# Nanobody substitutions against a Vibrio CENP-V/GFA protein

The surface this nanobody covers is mostly beta strand, with hydrophobic and aromatic side chains flanked by acidic ones. It belongs to a CENP-V/GFA domain-containing protein from Vibrio, possibly shown here as a single domain. All structures and outcomes below come from computation, and no affinity has been measured.

Target: MANTGKCLCGNVSLTVESVTGEVLACHCQSCRRWASGAFMPFNAGESIALDGVDSIKIHQSSDHGERAFCSNCGSSLYFFYKPDSTYMVSTGLFEDTSSFSLTKQIFTEEKPSFYELS

Starting nanobody: DVQLVESGGGLVNPGGSLRLSCAASGRTISTDNVGWFRQAPGKEREFVVAINGGGRTLDAVSLEGRFTISRDNAKNTVYLQINSLRPEDTAVYYCASVTLSKRTIIIGRAKYEYWGQGTLVTVSS

Numbering is sequential along each chain and follows no antibody scheme. The binder's CDR3 runs along target residues E46 to D51, pairing backbone to backbone, while CDR2 and framework residue V61 reach the area around target D54, I58 and E66. Every substitution is in the binder, and each design is built on and compared with the incumbent, the best design so far.

## Design 1: R103->M, I106->V, A110->T

In CDR3, R103 grazes target L50 and D51, I106 rests on A49, and A110 lies against E46 with a backbone hydrogen bond to S47. How do these substitutions fare?

Prediction: They are neutral, and the starting design remains the incumbent. M103 and V106 touch the target only lightly, and T110 keeps the S47 bond but leaves E46. Binder G108 and R109 each lose a backbone hydrogen bond, suggesting some tolerance at this end of the loop.

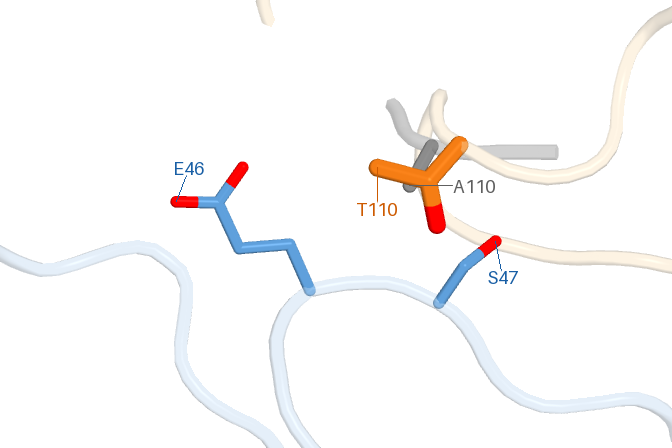
A110->T beside target E46 and S47, with the old side chain gray, the new one orange and target residues blue. These views use one predicted model apiece and draw its polar contacts as dashes; the description keeps to bonds found in a majority of the models.

## Design 2: R56->H, I107->D, K111->S

CDR2's R56 forms a salt bridge with target D54, and CDR3's K111 forms one with E17. I107 sits against target I48, L50, Y78 and Y87. What follows from replacing all three?

Prediction: The design underperforms badly in silico, with no reliable binding mode. Placing a charge in a hydrophobic patch while removing salt bridges is probably costly, though the effects cannot be separated.

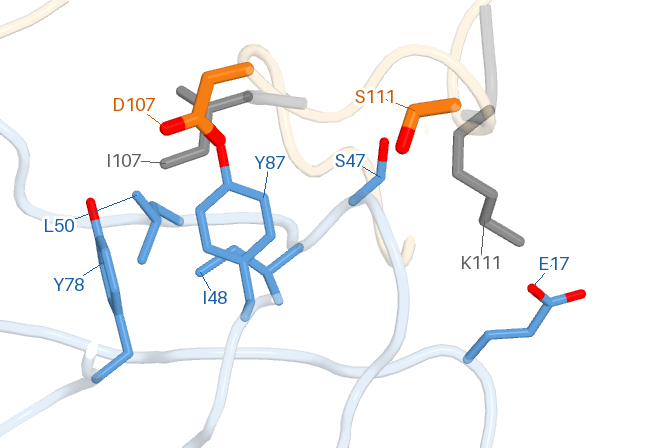
I107->D and K111->S, overlaid on the earlier pose, with target E17, S47, I48, L50, Y78 and Y87.

## Design 3: T28->S, R103->S, I105->L

T28 in CDR1 has no consistent target contact, and R103 brushes target L50 and D51. I105 bonds backbone to backbone with L50 and leans on L50 and V53. What do these substitutions do?

Prediction: This better predicted binder becomes the incumbent, carrying all three forward. L105 keeps the backbone bond and V53, S103 touches lightly, and S28 makes no lasting contact. Binder T104 gains a backbone hydrogen bond to D51, while I107 loses Y78 and both I107 and G108 lose bonds to S47. These mixed changes do not clearly explain the gain.

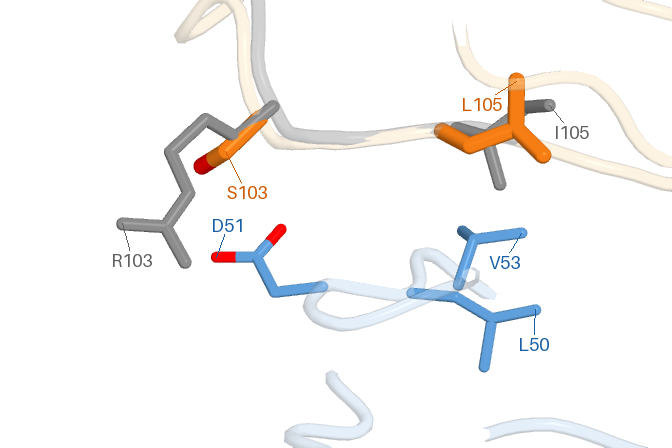
I105->L and R103->S near target L50, D51 and V53.

## Design 4: T104->R, I107->Y

T104 hydrogen-bonds to target D51, and I107 nestles against I48, L50 and Y87. How are larger side chains received?

Prediction: The pair is predicted to be strongly deleterious, and no dependable complex emerges. Tyrosine may crowd the hydrophobic patch, and arginine, despite its complementary charge, may be too long to replace threonine at D51.

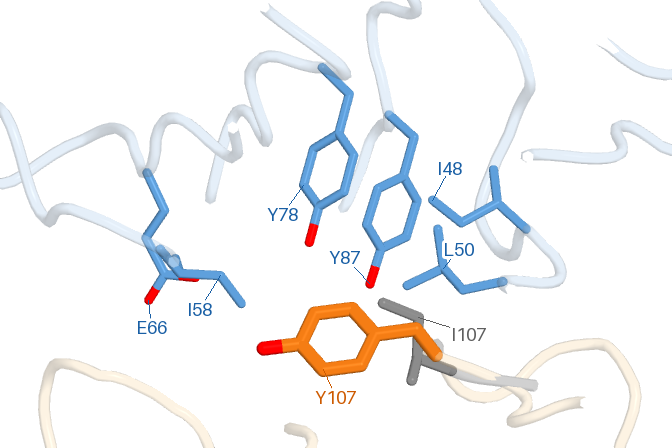
I107->Y among target I48, L50, I58, E66, Y78 and Y87.

## Design 5: R56->G, L105->W, I107->F

R56 contacts target V53 and pairs with D54. L105 also lies on V53, and I107 on I48, L50 and Y87. What happens with a glycine and two aromatics?

Prediction: The result is a far poorer predicted binder whose placement is uncertain. Glycine cannot form the salt bridge, and the rings may be too bulky for the paired strands.

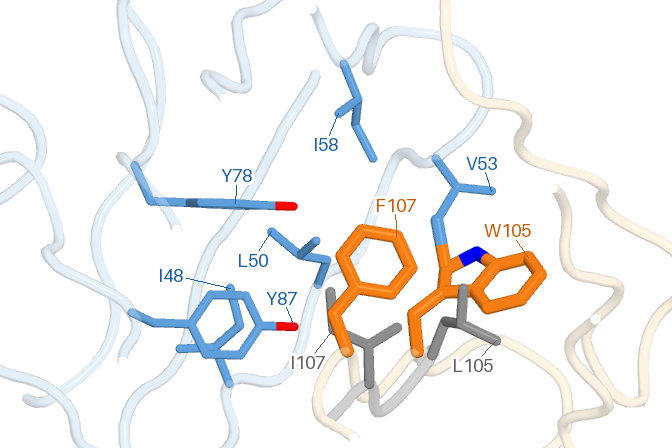
I107->F and L105->W with target I48, L50, V53, I58, Y78 and Y87.

## Design 6: L58->F, S103->D, L105->A

CDR2's L58 rests on target I58, S103 skims L50, D51 and G52, and L105 covers V53. How does this combination compare?

Prediction: It heavily underperforms in silico and yields no trustworthy pose. D103 may repel target D51, and alanine offers V53 little surface. The part played by F58 is unknown.

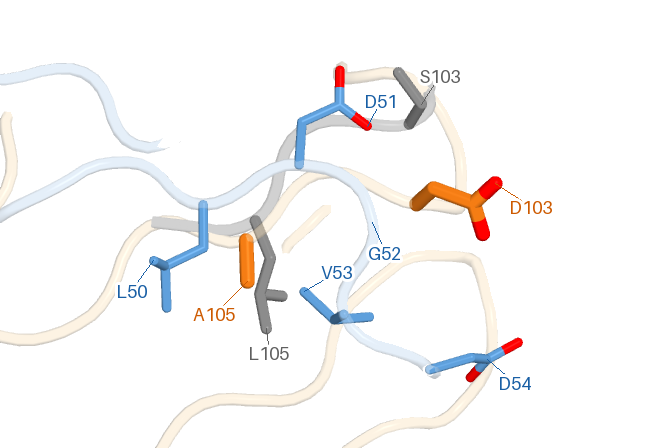
L105->A and S103->D beside target L50, D51, G52, V53 and D54.

## Design 7: L105->F, I107->V, G108->T

L105 touches target V53, I107 meets I48, L50 and Y87, and G108 lies loosely by E46, S47 and Y87. What comes of reshaping this stretch?

Prediction: A strongly deleterious effect is predicted, with no credible docking. Phenylalanine may be too large, valine too short or threonine too bulky for the glycine's place, and any one could be responsible.

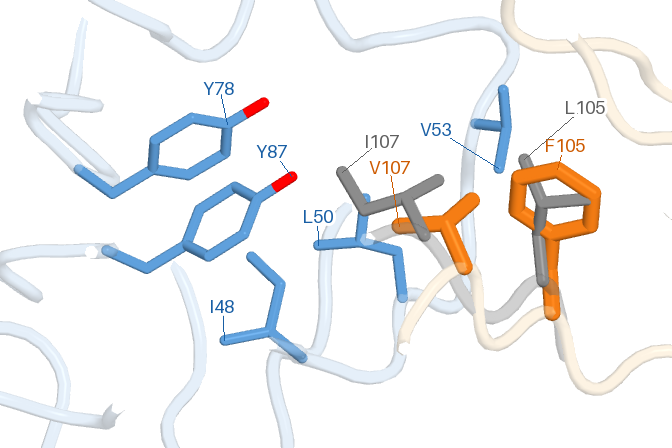
I107->V and L105->F, overlaid on the earlier pose, with target I48, L50, V53, Y78 and Y87.

## Design 8: R56->N, G108->S

R56 pairs with target D54 and touches V53, while G108 grazes E46, S47 and Y87. What is the effect of two small polar residues?

Prediction: This is a much poorer predicted binder, lacking a well-defined pose. Asparagine gives up the positive charge, and even serine may restrict a backbone shape that glycine allows.

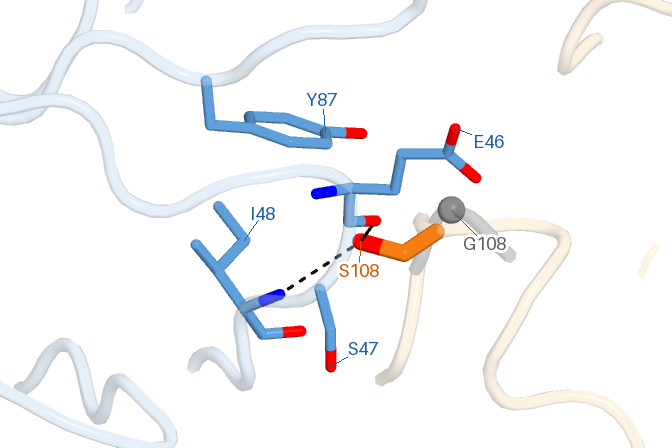
G108->S near target E46, S47, I48 and Y87.

## Design 9: N33->S, K111->L

In the incumbent, neither N33 in CDR1 nor K111 keeps a stable target contact, although K111 paired with target E17 at the start. What do serine and leucine bring?

Prediction: The design outperforms the incumbent in silico and replaces it, keeping both substitutions. L111 settles against target E17, S47 and I48, with a backbone hydrogen bond to S47. Binder S103 now bonds to D51 and I107 regains S47 and Y78, though T104 loses its backbone bond and R109 its packing on E46. Since S33 makes no steady contact, burial of the leucine is the likelier cause, but it is not tested alone.

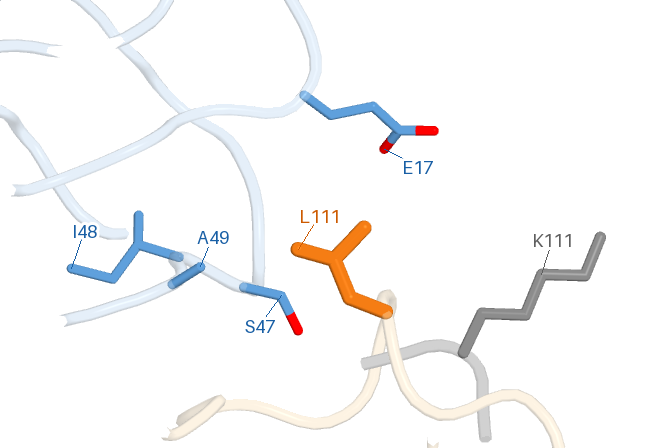
K111->L with target E17, S47, I48 and A49.

## Design 10: T104->V, L105->D

T104 hydrogen-bonds to target D51, and L105 pairs with the L50 backbone while covering V53. What if the polar and nonpolar positions trade character?

Prediction: The exchange is predicted to be highly deleterious, leaving the binding mode unresolved. Valine lacks threonine's hydroxyl, and aspartate probably suits neither hydrophobic V53 nor the nearby acids.

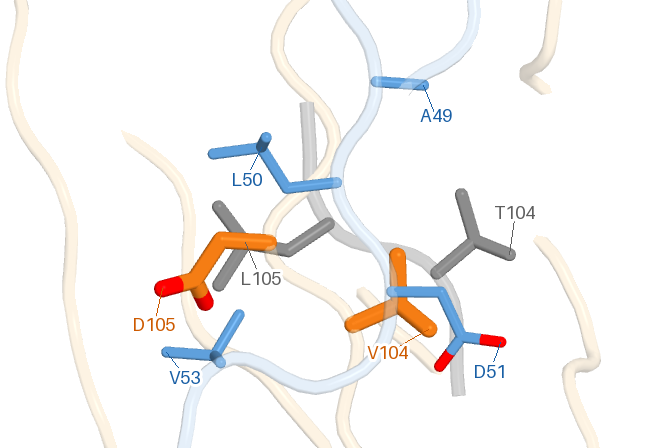
L105->D and T104->V beside target A49, L50, D51 and V53.

## Design 11: S103->M, L111->V

S103 hydrogen-bonds to target D51. L111 contacts E17, S47 and I48 and bonds to S47 through the backbone. How do methionine and valine compare?

Prediction: The design underperforms in silico, so the incumbent stands. M103 only brushes L50 and D51, and V111 retains E17 and S47 but loses I48 and the backbone bond. The missing hydroxyl and the shorter reach may both contribute.

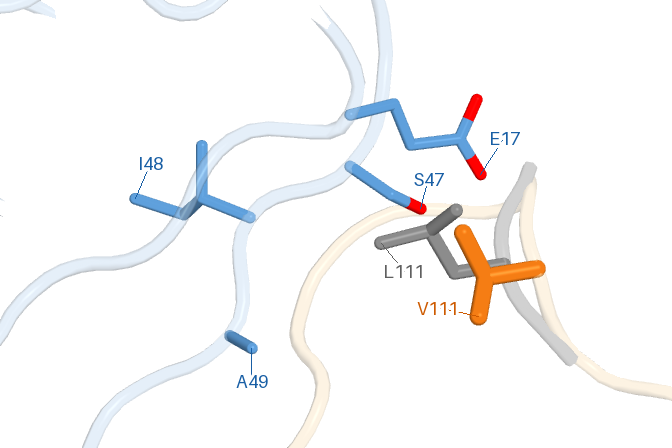
L111->V with target E17, S47, I48 and A49.

## Design 12: I106->T, G108->W, L111->D

I106 lies on target A49, G108 makes backbone hydrogen bonds to S47 and Y87, and L111 sits against E17, S47 and I48. Where does this set rank?

Prediction: It is a far poorer predicted binder, with no convincing complex. Tryptophan probably lacks room, D111 would face acidic E17, and T106 makes a nonpolar contact more polar.

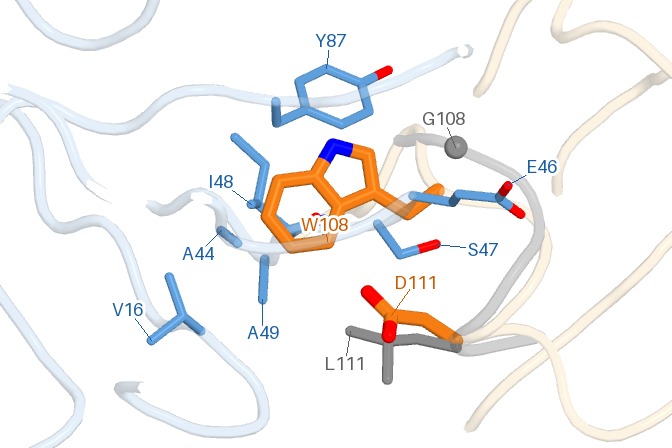
G108->W and L111->D, overlaid on the earlier pose, with target V16, A44, E46, S47, I48, A49 and Y87.

## Design 13: S103->T, E113->D

S103 hydrogen-bonds to target D51, while E113 in CDR3 has no regular target partner. What do these substitutions change?

Prediction: The effect is predicted to be neutral, and neither is kept. T103 preserves the D51 bond, T104 adds a backbone bond to D51, and D113 remains unengaged. Either small hydroxyl residue appears to serve at 103.

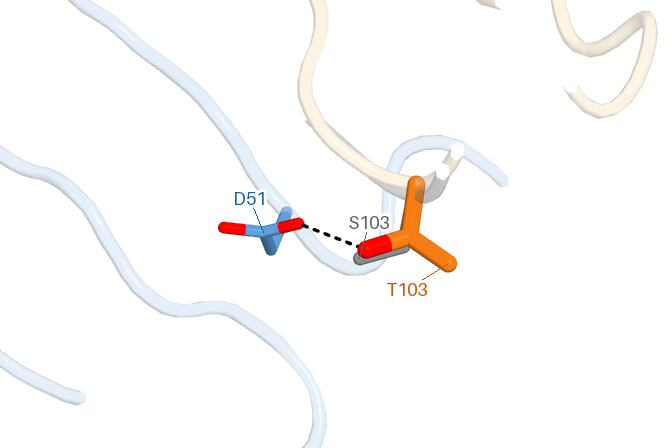
S103->T beside target D51.

## Design 14: I106->V, L111->M

I106 rests on target A49, and L111 on E17, S47 and I48. What results from shortening one and lengthening the other?

Prediction: The pair is predicted to be beneficial and joins the new incumbent. V106 still covers A49, while M111 keeps leucine's contacts and extends to V16 and A49. Binder R109 and A110 lose backbone bonds to S47. Methionine's flexible reach plausibly explains the gain, although neither substitution is isolated.

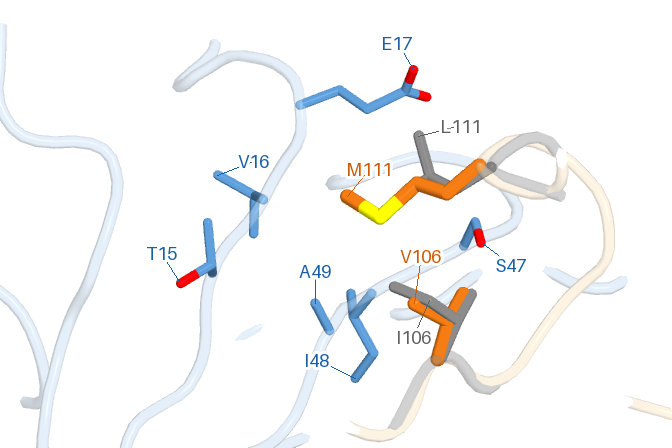
L111->M and I106->V with target T15, V16, E17, S47, I48 and A49.

## Design 15: R56->S, S101->N, L105->P

R56 forms its salt bridge with target D54, and S101 in CDR3 grazes D51. L105 pairs with the L50 backbone and touches V53. How does the design respond?

Prediction: It underperforms severely in silico, and its pose cannot be trusted. Proline has no backbone NH and probably disrupts strand pairing, while serine removes the charge facing D54.

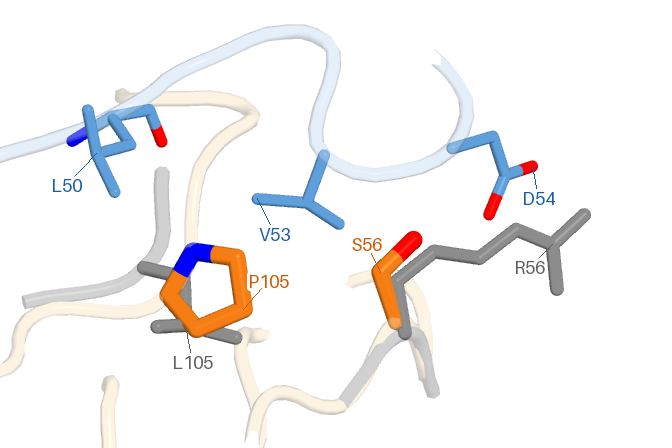
L105->P and R56->S, overlaid on the earlier pose, with target L50, V53 and D54.

## Design 16: L105->V, I107->M

L105 covers target V53, and I107 contacts I48, L50, Y78 and Y87. What happens with different nonpolar side chains?

Prediction: The design is level with the incumbent in silico and is not adopted. Both positions keep their backbone bonds. V105 holds V53, and M107 keeps I48 and Y87 but loses L50 and Y78. Binder L58 shifts from target I58 to I56, and A110 regains its S47 bond. Moderately sized nonpolar residues seem acceptable here, perhaps because strand pairing survives.

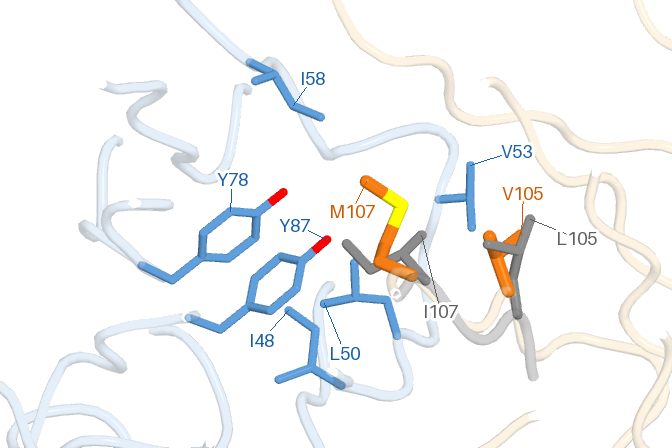
I107->M and L105->V with target I48, L50, V53, I58, Y78 and Y87.

## What this target wants from a binder

Design 14 is the best overall, a far better predicted binder than the start, with a confidently modelled interface. It carries T28->S, N33->S, R103->S, I105->L, I106->V and K111->M.

Final nanobody: DVQLVESGGGLVNPGGSLRLSCAASGRSISTDSVGWFRQAPGKEREFVVAINGGGRTLDAVSLEGRFTISRDNAKNTVYLQINSLRPEDTAVYYCASVTLSKSTLVIGRAMYEYWGQGTLVTVSS

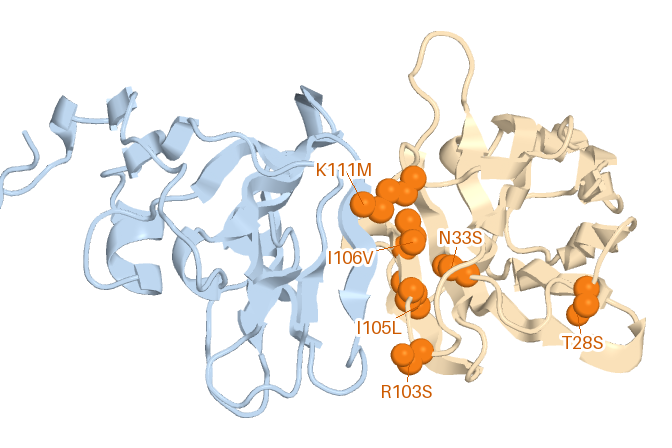
The final complex, with the target pale blue, the binder pale orange and side chains that differ from the start as orange spheres.

The predictions favor a CDR3 whose backbone pairs with target L50, I48 and E46 through binder positions 105, 107 and 109. They favor leucine, isoleucine or valine at 105, against target V53, and isoleucine or methionine at 107, against I48 and Y87. Valine or isoleucine at 106 covers A49. At 111, the best designs place a long nonpolar side chain, especially methionine, near target V16, E17, I48 and A49.

Around this core, the favored designs offer small hydroxyl residues at 103 and 104 to target D51, and arginines at 56 and 109 to D54 and E46. They retain G108, along with L58 and V61 against target I58.

The predictions argue against aromatics at 105 or 107, alanine or proline at 105, valine at 107 or 111, and aspartate at 103, 105, 107 or 111. Every design replacing R56, T104 or G108 also ranks far lower. Because substitutions always come in groups, these warnings are inferences about individual residues.